Client: The target is a peptidase A2 domain-containing protein from Candidatus Daviesbacteria: MSVKFPYRKINLQNPFSSKQFILRPIIPLSIKYKDKALRFEALIDSGADFSIFPTEIARKLGIILKNSDHIVFAGAGGNIINGRKAEVFLEIGLRKIQAMVVFAPVENGILGQYGFFDLCKINFNLKNKIIEVEFV

My starting design is a 68-residue minibinder: MSEYDRLFLQAKDVIRKVREAGGKNSPKYKALLKEAEALVEKVLALPDYNEFVRAEKEILQEAIKELQ

Here is the predicted structure of the unmutated complex.
């Protein structure tokens, strides 16, 4: 079963060419923990080892982030991520998946290799501006 | 959390409950499906605030069609 999302438009500020934009593979999702849920967005990023969300999301969901859950790893582009892991449910379209994700002091969500790409096939169709996610 | 987000999450939760309620002939399935249809109708009545909302409305509509 597959689900389709549009690419997210990101406006560019350029002194020589205003009103330009790029399309990024950012999709909407729900992050769920026990009886709480939050709506968020995440970049689909094959260069990230793990899915990463802002620590504030964990706080709002009532997730207790323990020092024993501390993890350091490389993110997209080789940046070092210093965060804490936790198990949550991610809901993408109508598909609810259990995933180990990392909460870190970042502003944006990322969907990475383990806990997302290892559960689906993804078609990036930029020409038609559609992302298709097929859970296997 | 916006009214759209709240209704959308509610609709998805009830759709999940319909899928878990057994066969389409069961009274529980039929009652939950009516609840899901009402919630989806409320979601569809809200404006298309952006392209994500439009895509998510289509997801709900297809899910309702499959459950009927």
């Amino acid at each position: 079963m597959s689900v389709k999302f549009p690419y997210r438009k990101i406006n560019l500020q350029n002194p020589f060419s205003s009103k330009q934009f790029i399309l990024r593979p950012i999709i909407p999702l729900s992050i769920k923990y026990k009886d709480k849920a939050l709506r968020f967005e995440a970049l689909i990023d094959s260069g990230a080892d793990f899915s990463i969300f802002p620590t504030e999301i964990a706080r709002k969901l009532g997730i207790i982030l323990k020092n024993s859950d501390h993890i350091v790893f490389a993110g997209a582009g080789g940046n070092i991520i210093n965060g804490r892991k936790a198990e949550v449910f991610l809901e993408i379209g109508l598909r609810k998946i259990q995933a180990m994700v990392v909460f870190a002091p970042v502003e944006n969500g990322i969907l990475g290799q383990y806990g997302f790409f290892d559960l689906c096939k993804i078609n990036f169709n930029l020409k038609n501006k559609i992302i298709e996610v097929e859970f296997v | 959390m916006s009214e759209y987000d709240r209704l959308f999450l509610q609709a998805k939760d009830v759709i999940r409950k319909v899928r878990e309620a057994g066969g389409k002939n069961s009274p529980k399935y039929k009652a939950l499906l009516k609840e899901a249809e009402a919630l989806v109708e409320k979601v569809l009545a809200l404006p298309d605030y952006n392209e994500f909302v439009r895509a998510e409305k289509e997801i709900l509509q297809e899910a309702i069609k499959e459950l009927q």

How does it sit?

Consultant: All structures and binding effects here are computed, not measured. The binder lays helices 1 and 3 against a site made mostly of strands. From helix 1, Asp5, Phe8 and Leu9 meet target Arg39, while Lys12 reaches Glu91, Gly93 and Leu94. From helix 3, Phe52 lies among target Pro6, Arg8, Ile26, Ile27, Pro28 and Glu41, and Glu56 pairs with Arg39. This is the template, which any better mutant replaces.

Client: True or false: swapping in p.Asp5Asn and p.Ala55Met would favor binding.

Consultant: False; predicted binding falls sharply, and no reliable pose emerges. Asp5 forms a salt bridge with target Arg39, which neutral asparagine cannot, and Ala55 rests on target Pro6. Either swap could be responsible.

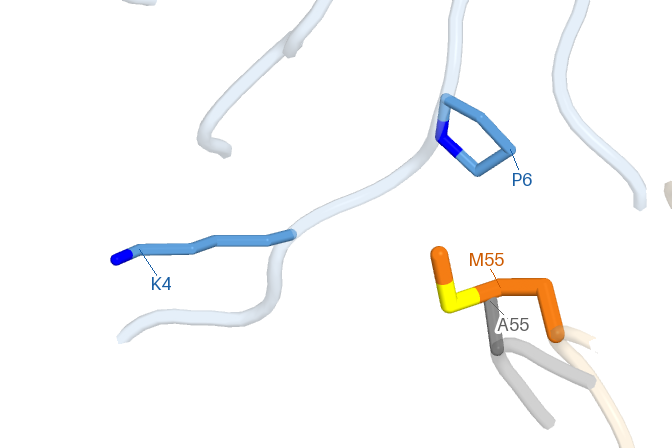
The p.Ala55Met swap near target Lys4 and Pro6, with the old side chain gray, the new orange and target residues blue. Throughout, dashed lines are the polar contacts of just the one model drawn; the text follows the consensus of the predictions, so the two can differ.

Client: Is p.Phe52His a gain or a loss?

Consultant: A large predicted gain, making it the template. Histidine keeps phenylalanine's packing, except against target Glu41, and hydrogen-bonds to the backbone of Pro6 and Ile26. A ring with polar nitrogens seems to suit this exposed backbone.

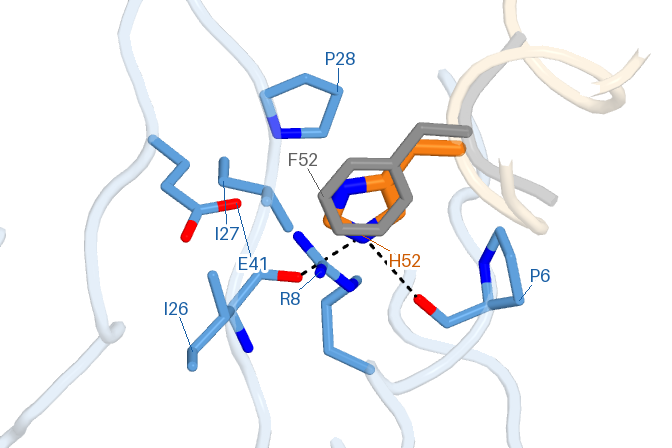
The p.Phe52His swap among target Pro6, Arg8, Ile26, Ile27, Pro28 and Glu41.

Client: Is binding lost with p.Arg16Phe?

Consultant: No, it is predicted to improve, so this swap stays too. Arg16 has no lasting contact, whereas phenylalanine lies against target Glu91 and Leu94, probably burying greasy surface. Binder Arg19 also gains a hydrogen bond to Leu94's backbone.

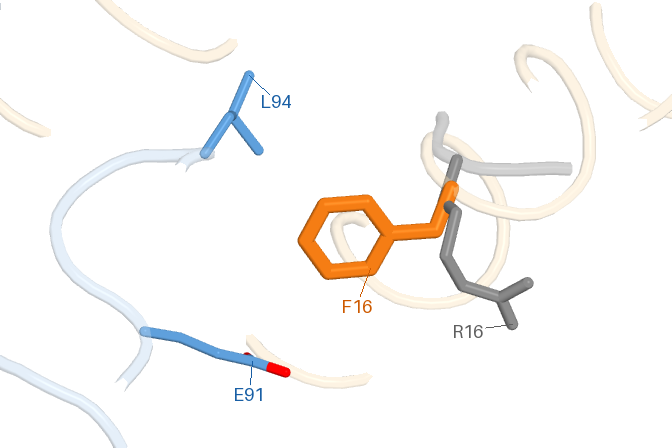
The p.Arg16Phe swap beside target Glu91 and Leu94.

Client: Evaluate p.Asp5Phe: better, worse or equivalent?

Consultant: A worse binder, as modelled. The ring touches target Ser30, Ala37, Leu38 and Arg39, but the salt bridge goes, and binder Phe8 and Leu9 lose their hold on Arg39. Its bulk may crowd them out.

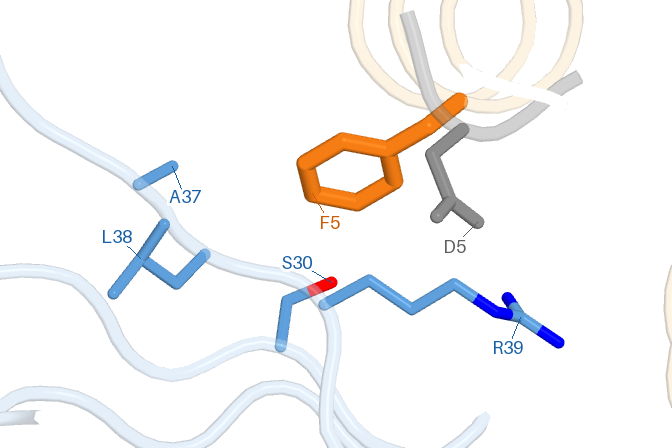
The p.Asp5Phe swap with target Ser30, Ala37, Leu38 and Arg39.

Client: Your verdict on p.Phe8Leu with p.Ala63Gly: tighter, looser or the same?

Consultant: Tighter, by prediction, and both enter the template. Leucine leans on target Arg39 as phenylalanine does, and position 63 only grazes target Leu94 either way. Binder Asp5 and Lys12 actually lose their salt bridges, so the contacts don't explain the gain, and neither swap can be credited alone.

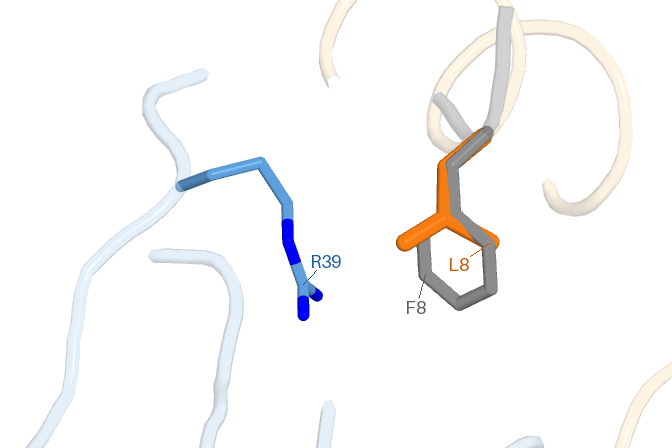
The p.Phe8Leu swap beside target Arg39.

Client: True or false: with p.Leu8Arg and p.Ile15Phe, it no longer binds as well as the template.

Consultant: True; expected binding is far weaker. Arg8 hydrogen-bonds to target Ser30 but puts positive charge beside Arg39, where leucine simply packs. Position 15 touches target Leu94 before and after. Repulsion is plausible, though the larger ring could contribute.

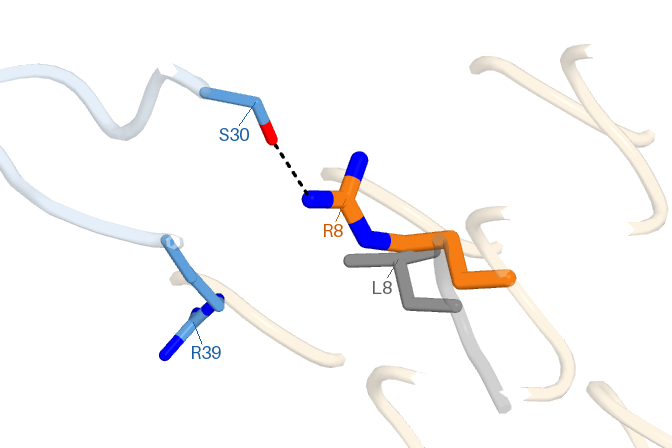
The p.Leu8Arg swap with target Ser30 and Arg39.

Client: True or false: p.Lys12Arg plus p.Glu56Ala would favor binding.

Consultant: False; the pair is predicted to disfavor it strongly. Arg12 reaches target Ser30 and stays near positive Arg39, abandoning lysine's contacts with Glu91, Gly93 and Leu94. Ala56 loses glutamate's salt bridge to target Arg39 and its packing on Pro28.

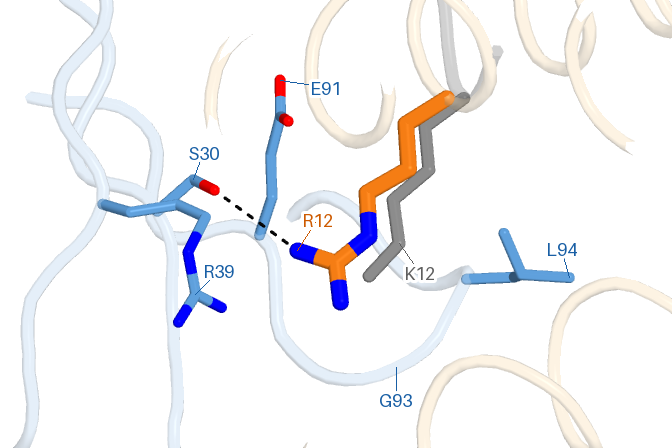
The p.Lys12Arg swap amid target Ser30, Arg39, Glu91, Gly93 and Leu94.

Client: And p.Lys12Arg alone, gain or loss?

Consultant: A predicted loss, though a smaller one. Arginine keeps the hydrogen bond to target Gly93's backbone and adds one to Ser30, but still gives up packing on Glu91 and Leu94. The comparison suggests that removing Glu56 carries its own cost.

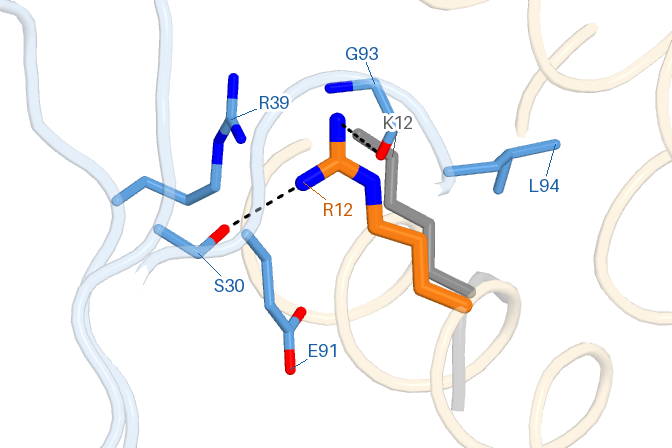
The p.Lys12Arg swap with target Ser30, Arg39, Glu91, Gly93 and Leu94.

Client: Is binding lost with p.Leu9Ile and p.Glu56Arg?

Consultant: Yes, it declines steeply in the prediction, leaving no trustworthy pose. Arg56 would face target Arg39 with like charge in place of a salt bridge. Isoleucine, branched near the backbone, might also fit target Ala37 and Arg39 less well than Leu9.

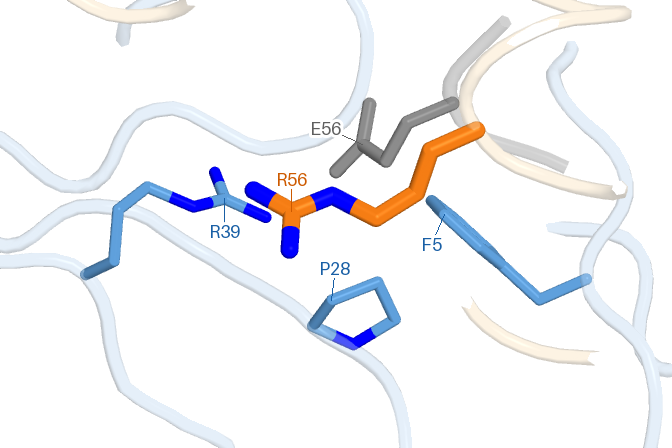
The p.Glu56Arg swap, laid onto the template's pose, near target Phe5, Pro28 and Arg39.

Client: Evaluate p.Phe16Tyr with p.Glu56Asn.

Consultant: A much worse binder, as computed. Tyr16 keeps the ring's packing, hydrogen-bonds to target Glu91 and reaches Lys96. Asn56, shorter and neutral, merely brushes target Pro28 and Arg39. The lost salt bridge is the likelier cause, but tyrosine is untested alone.

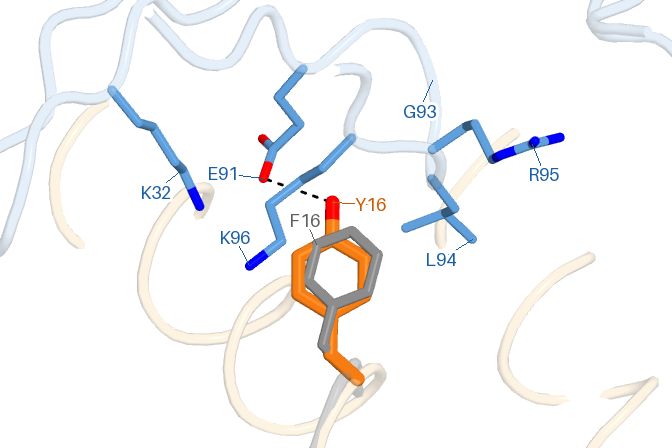
The p.Phe16Tyr swap near target Lys32, Glu91, Gly93, Leu94, Arg95 and Lys96.

Client: Tighter, looser or the same with p.Met1Ala?

Consultant: About the same, by prediction, so the template stands. Met1, at the binder's tip, only skims target Ala37 and Leu38, and alanine makes no regular contact. There seems little to lose.

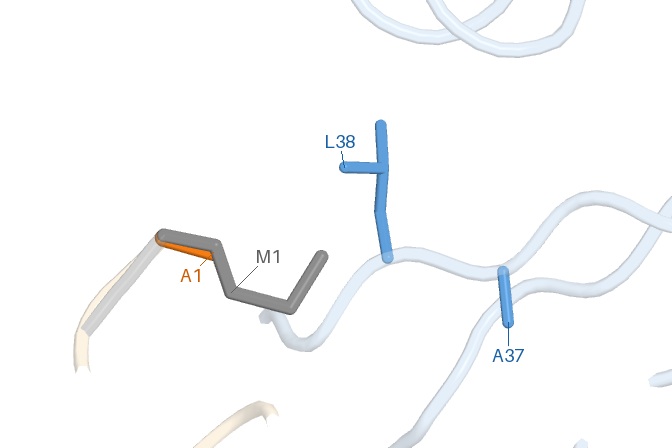
The p.Met1Ala swap near target Ala37 and Leu38.

Client: True or false: with p.Ile15Val, it no longer binds as well.

Consultant: False; it is expected to bind about as well, and the template keeps Ile15. Both side chains touch target Leu94, so the extra carbon looks dispensable.

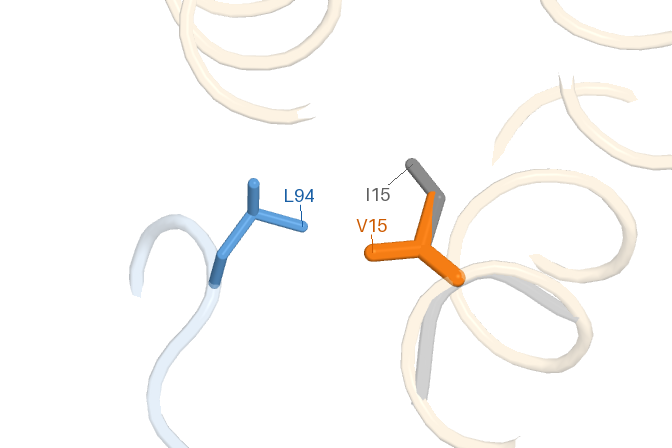
The p.Ile15Val swap beside target Leu94.

Client: True or false: p.Leu8Trp with p.Leu9Asp would favor binding.

Consultant: False; modelled binding is far weaker. Both still touch target Arg39. Trp8 also reaches Gly93, and Asp9 trades packing on Ala37 for a hydrogen bond to Ser30. Binder Lys12 loses its bond to Gly93, and binder Asp13 its salt bridge to Lys32. Added bulk and a partly buried charge are both suspects.

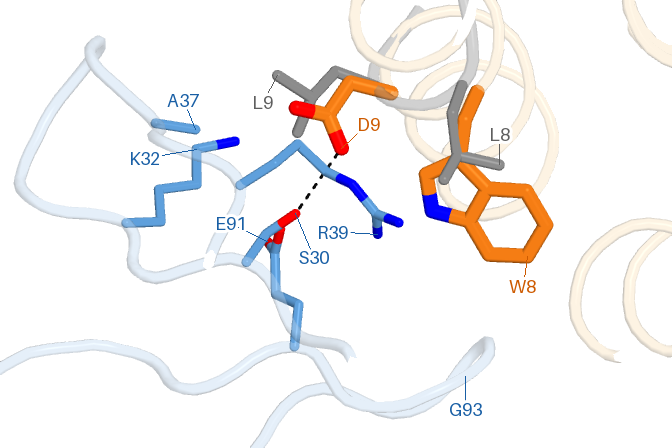
The p.Leu8Trp and p.Leu9Asp swaps with target Ser30, Lys32, Ala37, Arg39, Glu91 and Gly93.

Client: Would you call p.Asp13Pro a gain or a loss?

Consultant: A heavy predicted loss, with no dependable pose. Proline cannot replace aspartate's salt bridge to target Lys32. It also lacks the backbone hydrogen a helix needs, so it probably distorts helix 1.

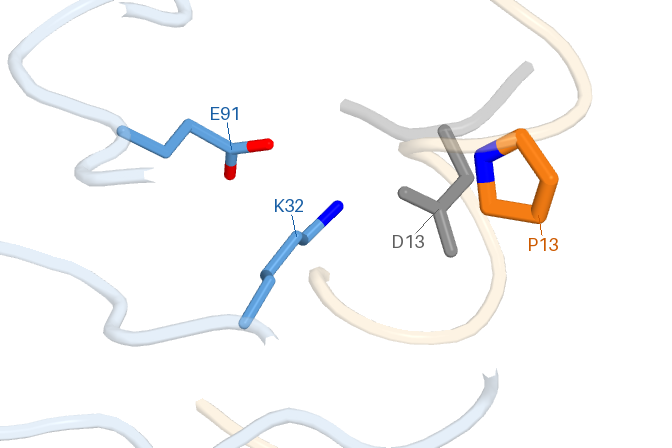
The p.Asp13Pro swap, laid onto the template's pose, near target Lys32 and Glu91.

Client: Is binding lost with p.Ala55Arg?

Consultant: No, it is predicted to be roughly preserved, and the template stays. Arginine keeps alanine's contact with target Pro6, adds Phe5 and hydrogen-bonds to Lys4's backbone. There is apparently room here, though the extra contacts bring no clear benefit.

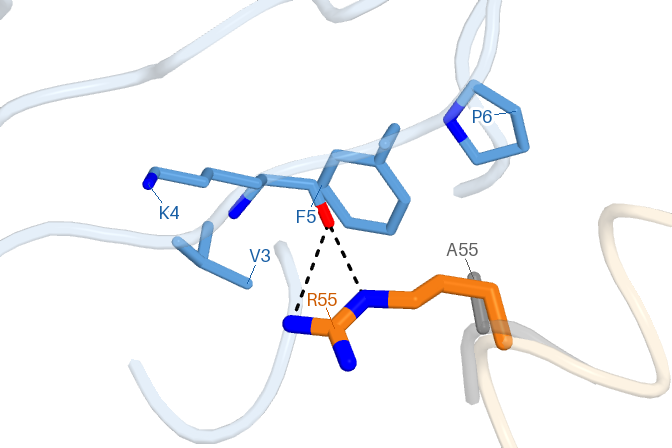
The p.Ala55Arg swap along target Val3, Lys4, Phe5 and Pro6.

Client: Evaluate p.His52Lys.

Consultant: A far worse binder in the prediction, and in a different pose. Lysine touches target Ile10 instead of histidine's partners Arg8, Ile26, Ile27 and Pro28. A flexible, charged chain probably cannot fill the spot as either ring does.

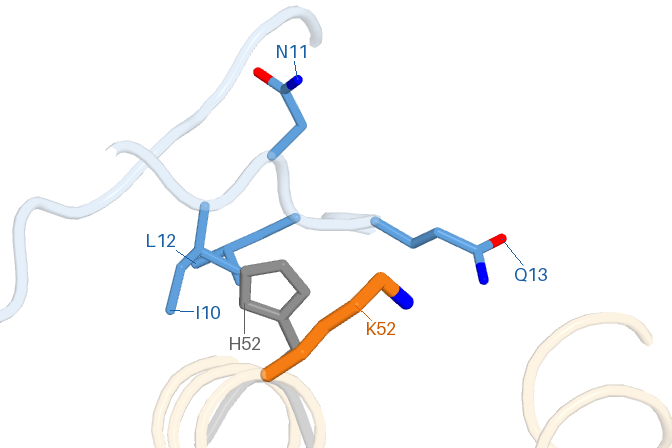
The p.His52Lys swap, with the old binder laid onto the new pose, near target Ile10, Asn11, Leu12 and Gln13.

Client: Which design is best overall?

Consultant: The template carrying p.Phe8Leu, p.Arg16Phe, p.Phe52His and p.Ala63Gly. It has a confidently modelled interface and is predicted to bind far better than the start: MSEYDRLLLQAKDVIFKVREAGGKNSPKYKALLKEAEALVEKVLALPDYNEHVRAEKEILQEGIKELQ

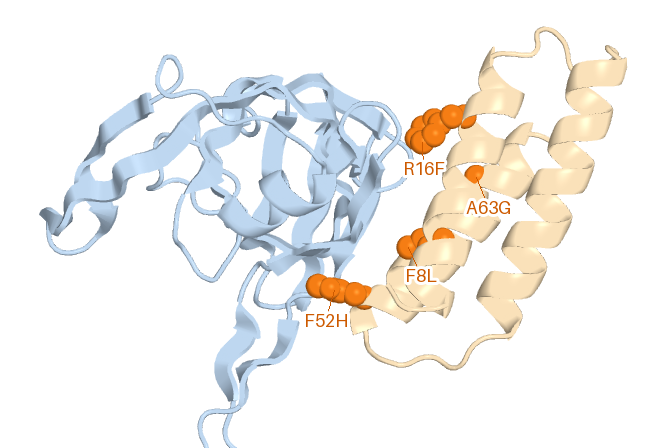
The final complex, with the target pale blue, the binder pale orange and side chains that differ from the start as orange spheres.

Client: So what does this target want?

Consultant: On binder helix 3, the predictions favor histidine at 52, a ring that both packs and bonds to target backbone. They favor glutamate at 56 facing target Arg39, although every replacement comes with another swap. Ile59 adds greasy contact with target Val3, Phe5 and Leu94.

On helix 1, they favor Asp5, Leu8 and Leu9 around target Arg39, lysine over arginine at 12, Asp13 opposite target Lys32, and phenylalanine at 16 against target Glu91 and Leu94. Binder positions 1, 15 and 55 tolerate the single swaps tried.

They argue against a bulky ring at 5, proline at 13, lysine at 52 and, less certainly, new positive charge beside target Arg39. Extra contacts alone do not ensure better predicted binding, especially when existing ones are displaced.